Side-chain preferences of a minibinder against FlgC

A phenylalanine sits at the heart of this site on FlgC, a flagellar basal-body rod protein from Gammaproteobacteria. Around it runs a helical surface rich in methionine and other nonpolar residues, with charged groups toward either end.

The target sequence is: MSFDSIYRIAGSSMNAQTVRLNTVASNLANTDSAAANPADVYQARKPMFAAVYENNSLTRGVGLGGAHVQVLDVVTSGAEPKRRYEPGNPLADGEGYVYYPDINEIEEMTDMMSATRSFETGVEVLNRVKSMQQSLLRLGEV

The starting binder, 82 residues long, is: RKEKRDDFDDEELRRLLKNLEVINKVFLKLKKIADGDDDDDEDDDEIRELKKELKGPVEKFNEEFQDLLEDLEEEMDFDEDD

The predicted pose of the binder on its target:
Amino acid sequence: MSFDSIYRIAGSSMNAQTVRLNTVASNLANTDSAAANPADVYQARKPMFAAVYENNSLTRGVGLGGAHVQVLDVVTSGAEPKRRYEPGNPLADGEGYVYYPDINEIEEMTDMMSATRSFETGVEVLNRVKSMQQSLLRLGEV
Amino acid sequence: RKEKRDDFDDEELRRLLKNLEVINKVFLKLKKIADGDDDDDEDDDEIRELKKELKGPVEKFNEEFQDLLEDLEEEMDFDEDD
């Protein structure tokens, strides 16, 4: 068993959290991106994750439990736009409706905080692995 | 090699965490306003401004994280374990 497996697992976990962070930032930046045509409304983005199971891996030694998260893709949510009656809005359609992305800002903010915490954990894993690797190299160098 | 391979040095990790901290502070402000259950129109403008402020720091964080990922892959490629 090598340190490469631990680096790959930590890196992929941190990458997954970065994808979550970018997705949330994009969604929040577009919460107010209204359109008159529901087809033109910004679609919220959602990362797709999968659990990847590592057979007989070092992952148990670092608390990963033999499974880790991997980003498969970032897709649009497909959620229907929210419709609001705002006839005074210049973007209102002929019936007075304006269409907004279906984004729950509180859920997005909560997910961002979770992503940043998970990313920090990944950094701690990398620091620990680097320290172990450097200690082994020093024993070989004298 | 030109230098001892620390691969992903402590300053790179520190900078990543610092950028993340900036992003987190903006998010905490946004969450406090949203949780405050207030109808203040000034809050709507503040929220809009804070959301705009996320874009730059997130882009910088992404660039630095990509550099970290490349450094990690170079360390694994030294083993060439394919």

Nothing here is measured in a lab: the structures are predicted, and each effect is judged by computation.

The binder lays two helices along the site. From the first, L20 meets target F119, while F27 and L30 lie against target M109. From the second, F61 and F65 also reach target F119, and R48 and K51 form salt bridges with target D32 and E105, respectively. Substitutions always refer to the binder, and each variant is built on and compared with the working design, the best one so far.

If the binder takes on F27L, L30M and F65Y, its engagement with the target is predicted to be greatly enhanced. In the first helix, L27 keeps target M109 and M112 but trades V24 and L28 for M113, and M30 stays on target M109. In the second, Y65 retains the ring's packing and adds a hydrogen bond to the backbone of target N15, while L54 gains target M112. A smaller residue at 27 may let the helices settle more closely, though no substitution can be credited alone. All three enter the working design.

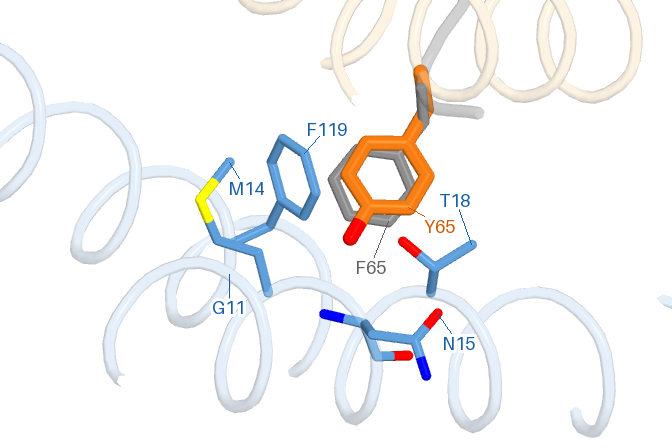
F65Y is shown with the old side chain in gray, the new one in orange, and target G11, M14, N15, T18 and F119 in blue. The close-ups each come from a single predicted structure, whose polar contacts are dashed; some don't hold up in repeat predictions, and the text doesn't count them.

In the L20Y, R48Y and L54M variant, the predicted hold on the target is much weaker. No reliable bound structure emerges, so only the old contacts offer clues. Tyrosine may be too bulky where L20 fits against target T116 and F119, and it cannot replace the charge that R48 offers target D32. The contact between L54 and target M112 may also suffer.

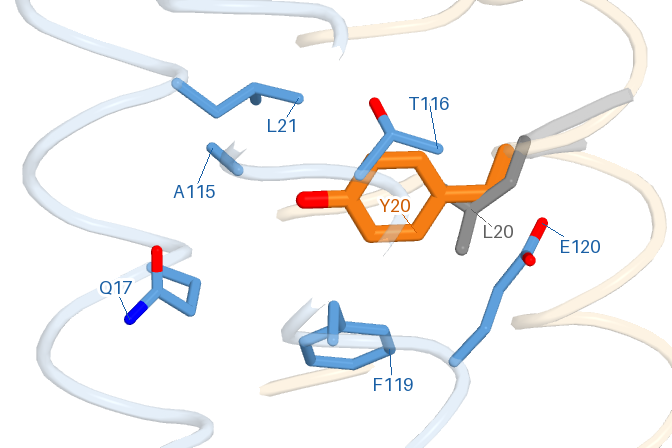
L20Y is shown among target L21, T116, F119 and E120.

The L17K, R48H and F61E variant is computed to perform far worse than the working design. Its placement is uncertain, but two substitutions put charge where there was nonpolar packing: L17 against target E120 and V123, and F61 against target L21 and F119. Burying a carboxylate at 61 is probably costly, and a mostly neutral histidine at 48 is a poor salt-bridge partner.

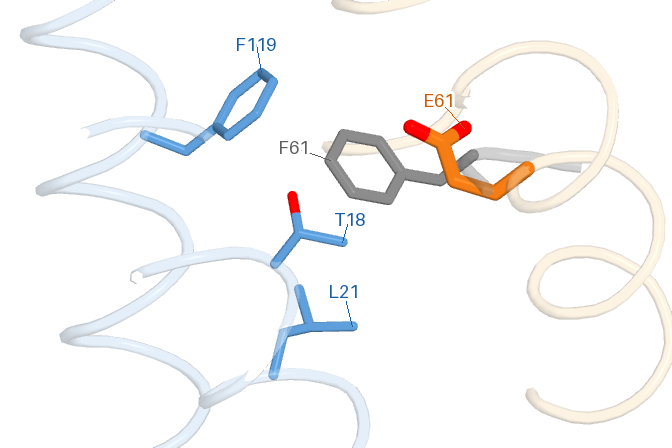
F61E is overlaid on the working design's pose, beside target T18, L21 and F119.

The K51Q, Y65G and F78W variant is expected to bind far less tightly than the working design. It has no dependable pose. Glycine removes the ring that covers target M14, N15, T18 and F119 and may loosen the second helix, while glutamine at 51 gives up the charge paired with target E105. Binder F78 has no consistent contact to lose.

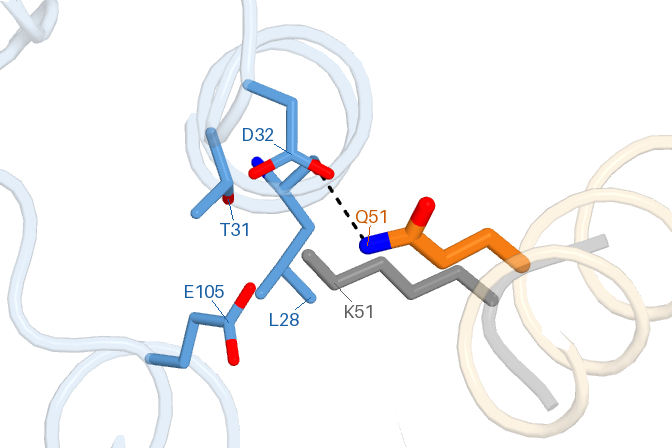
K51Q is shown with target L28, T31, D32 and E105.

With L20F, N24G and D77G, predicted engagement is severely impaired. The binder cannot be placed with confidence. Its N24 normally hydrogen-bonds to target T116, which L20 also touches, so deleting one side chain and enlarging the other plausibly spoils a shared patch. Binder D77 makes no steady contact, although both new glycines could destabilize their helices.

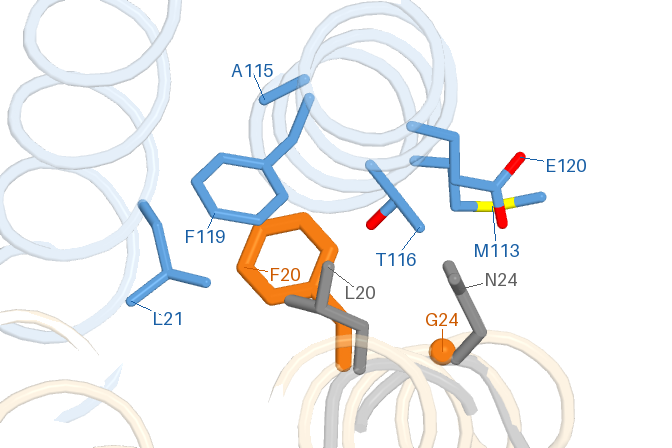
L20F and N24G are shown near target M113, T116, F119 and E120.

In the D10E, I47F and M76G variant, the modelled hold is essentially unchanged. Binder F47 rests on target E105 and M109, which isoleucine only grazes, while G76 loses the contact with target R8 and E10 remains peripheral. Gains and losses may cancel, or each may matter little. These substitutions are not carried forward.

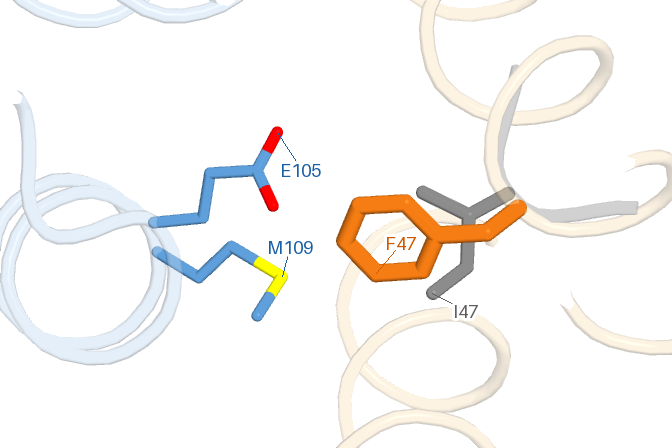
I47F is shown beside target E105 and M109.

The L27W, K31F and I47R variant performs far worse than the working design in prediction. Binder W27 meets the same three target methionines as leucine, F31 settles on target M109, and R47 pairs with target E105. Elsewhere, however, binder A34 loses target I106, and F8 loses both target Y7 and its backbone hydrogen bond to target K130. The added bulk may disturb how the whole first helix sits.

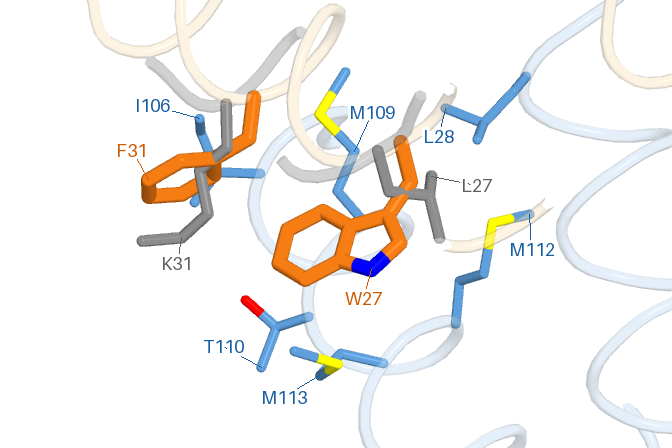
L27W and K31F are shown against target I106, M109, M112 and M113.

The K31R, Y65H and L68F variant is expected to bind much less tightly than the working design. No trustworthy pose is available. Binder K31 and L68 only brush the target, whereas Y65 covers the patch around target M14 and F119. A smaller, more polar histidine may cover it poorly, though crowding by F68 is also possible.

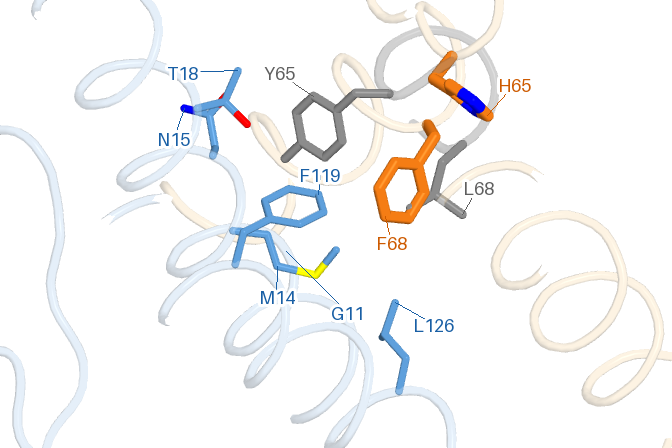
Y65H and L68F are overlaid on the working design's pose, near target M14, N15, T18, F119 and L126.

If the binder takes on L17Q, L54I and F61M, its engagement is predicted to fall sharply. The bound arrangement is unresolved. These seemingly mild changes all affect packing: binder L17 on target V123, L54 on target M112, and F61 on target L21 and F119. Added polarity, altered branching and the loss of a flat ring could each weaken the fit.

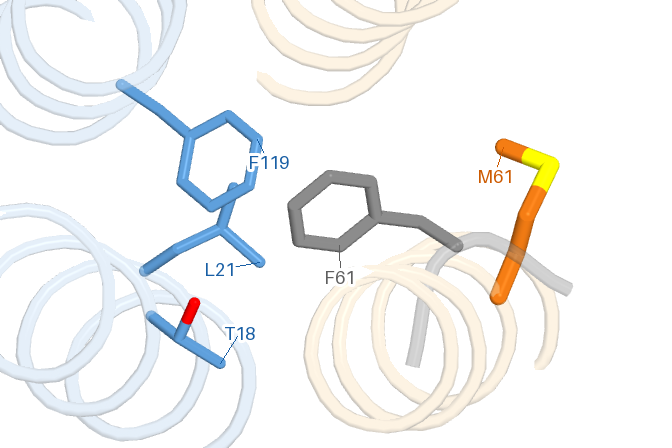
F61M is overlaid on the working design's pose, with target T18, L21 and F119.

In the D9N, R48H and K51M variant, the computed hold is much weaker. Binder H48 still reaches target D32, but through a hydrogen bond instead of a salt bridge. M51 lies on target L28, giving up lysine's hydrogen bond to target T31 and salt bridge to E105. Since the loop residue at 9 remains marginal, the lost charge pairing is the likeliest cause.

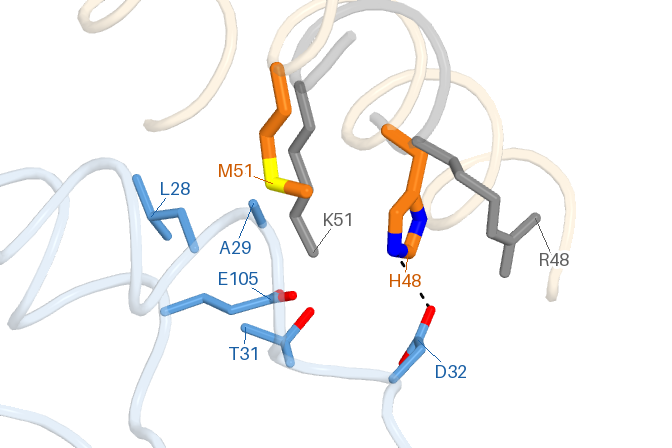
K51M and R48H are shown with target L28, T31, D32 and E105.

The D6P, E46K and D77E variant is predicted to perform on par with the working design. Proline in the binder's loop makes fuller contact with target K130, while positions 46 and 77 have no steady partner before or after. That probably explains why even a charge reversal is tolerated. The working design stays as it is.

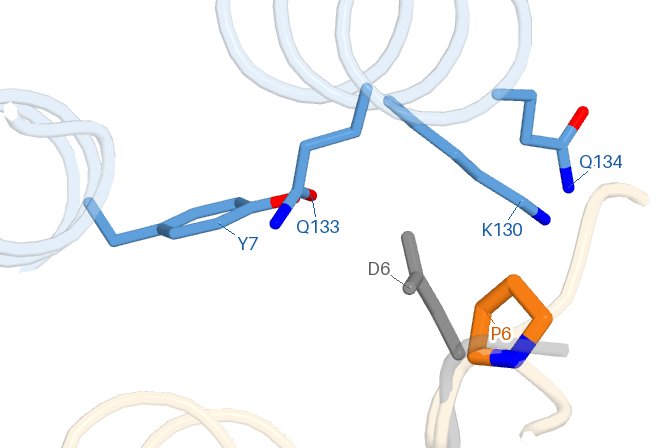
D6P is shown near target Y7, K130, Q133 and Q134.

The D9S, F61I and D77L variant is expected to bind far less tightly than the working design. The binder shifts: I61 keeps target F119 but faces T116 and E120 instead of L21, and binder V58 also loses target L21. S9 gains a hydrogen bond to target D4, and L77 finds no lasting partner. The ring at 61 may help set the position of the second helix.

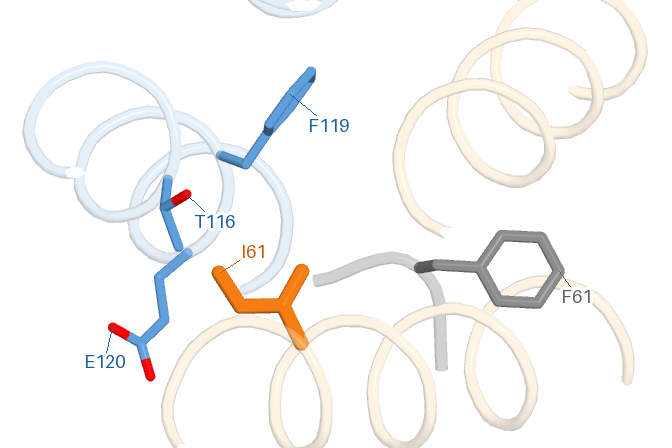
F61I is shown with the old binder overlaid on the new pose, beside target T116, F119 and E120.

With D9N, L27V and K51L, modelled engagement is strongly impaired. Binder V27 keeps the three target methionines, and N9 still only skims target K130. Like methionine before it, L51 touches target L28 but forfeits the polar bonds to target T31 and E105. This again suggests that nonpolar packing cannot stand in for lysine's charged tip.

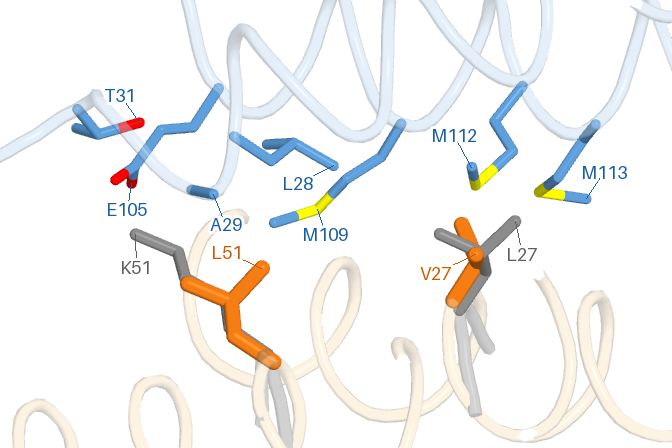
L27V and K51L are shown with target L28, T31, E105, M109, M112 and M113.

In the L28V, R48K and K51Y variant, the predicted hold is far weaker. No convincing pose is found. The binder's own L28 has only a glancing contact with target M113, and K48 preserves the positive charge, though with shorter reach. Tyrosine at 51 is the more obvious suspect, since it cannot form the salt bridge to target E105.

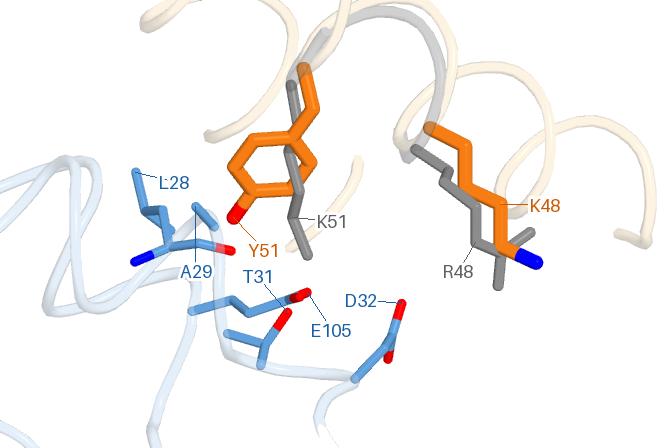
K51Y and R48K are overlaid on the working design's pose, near target L28, T31, D32 and E105.

The D10Y, K51Y and N62Y variant is computed to fare far worse than the working design. Its placement is again uncertain. Besides removing the lysine, it puts a large ring where binder N62 hydrogen-bonds to target N22. Either change seems more consequential than the one at D10, on the fringe of the interface.

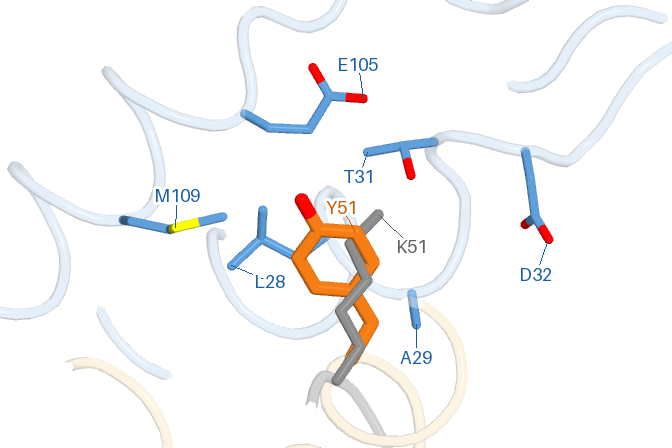
K51Y is shown among target L28, T31, D32, E105 and M109.

The L17M, L27F and A34V variant is expected to bind much less tightly than the working design. Binder M17 keeps its partners, V34 adds target M109, and F27 exchanges target M109 for L28. Meanwhile binder L54 loses target M112, and N24 no longer packs against target T116. The L54 contact first appeared alongside F27L, which hints that a ring at 27 displaces its neighbors, though the effect is not isolated.

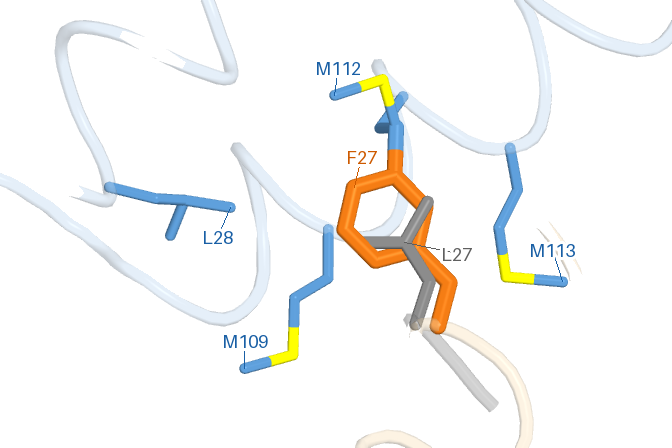
L27F is shown against target L28, M109, M112 and M113.

If the binder takes on Y65F, M76I and D79L, its engagement is predicted to be enhanced. Binder F65 keeps the ring's packing without the hydrogen bond to target N15, so that bond appears dispensable. Near the end of the second helix, I76 touches target D4 and Y7 as well as R8. L79 lies on target F3, D4 and Y7, where aspartate had no steady contact. Covering these aromatic residues and removing a negative charge near target D4 plausibly explain the gain. All three substitutions are kept.

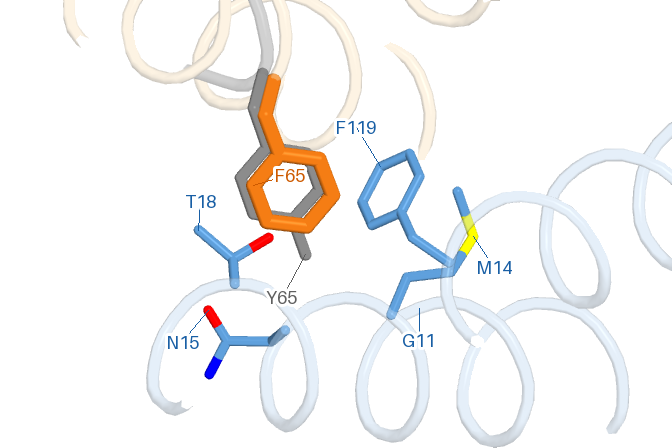
Y65F is shown with target G11, M14, N15, T18 and F119.

This is the best design overall, with a confidently modelled interface and far better predicted binding than the start. It carries F27L, L30M, M76I and D79L, and its sequence is: RKEKRDDFDDEELRRLLKNLEVINKVLLKMKKIADGDDDDDEDDDEIRELKKELKGPVEKFNEEFQDLLEDLEEEIDFLEDD

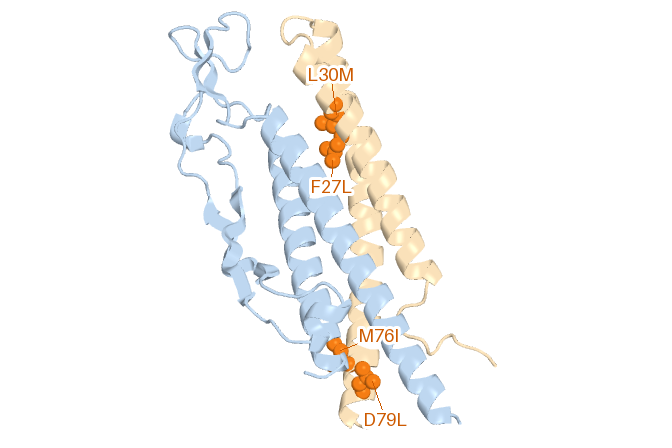
The whole final complex is shown with the target in pale blue, the binder in pale orange, and side chains that differ from the start as orange spheres.

The predictions favor a long nonpolar face held by a few polar anchors, although every preference is inferred from substitutions made in groups. At the center, they favor binder leucines at 17 and 20 against target V123, T116 and F119, phenylalanine at 61, and phenylalanine or tyrosine at 65 over target M14, T18 and F119. Against target M109, M112 and M113, they favor moderate bulk, as in binder L27, M30 and L54. At one end, they favor positive R48 and K51 facing target D32 and E105, and at the other, nonpolar I76 and L79 beside target Y7 and F3. The best design also retains binder N24 and N62, hydrogen-bonded to target T116 and N22.

The changes to avoid, as far as the predictions show, are rings at binder positions 20 and 27, loss of the ring at 61, glycine or histidine at 65, and an uncharged residue at 51. Peripheral binder positions such as 6, 10, 46 and 77 appear to leave more freedom.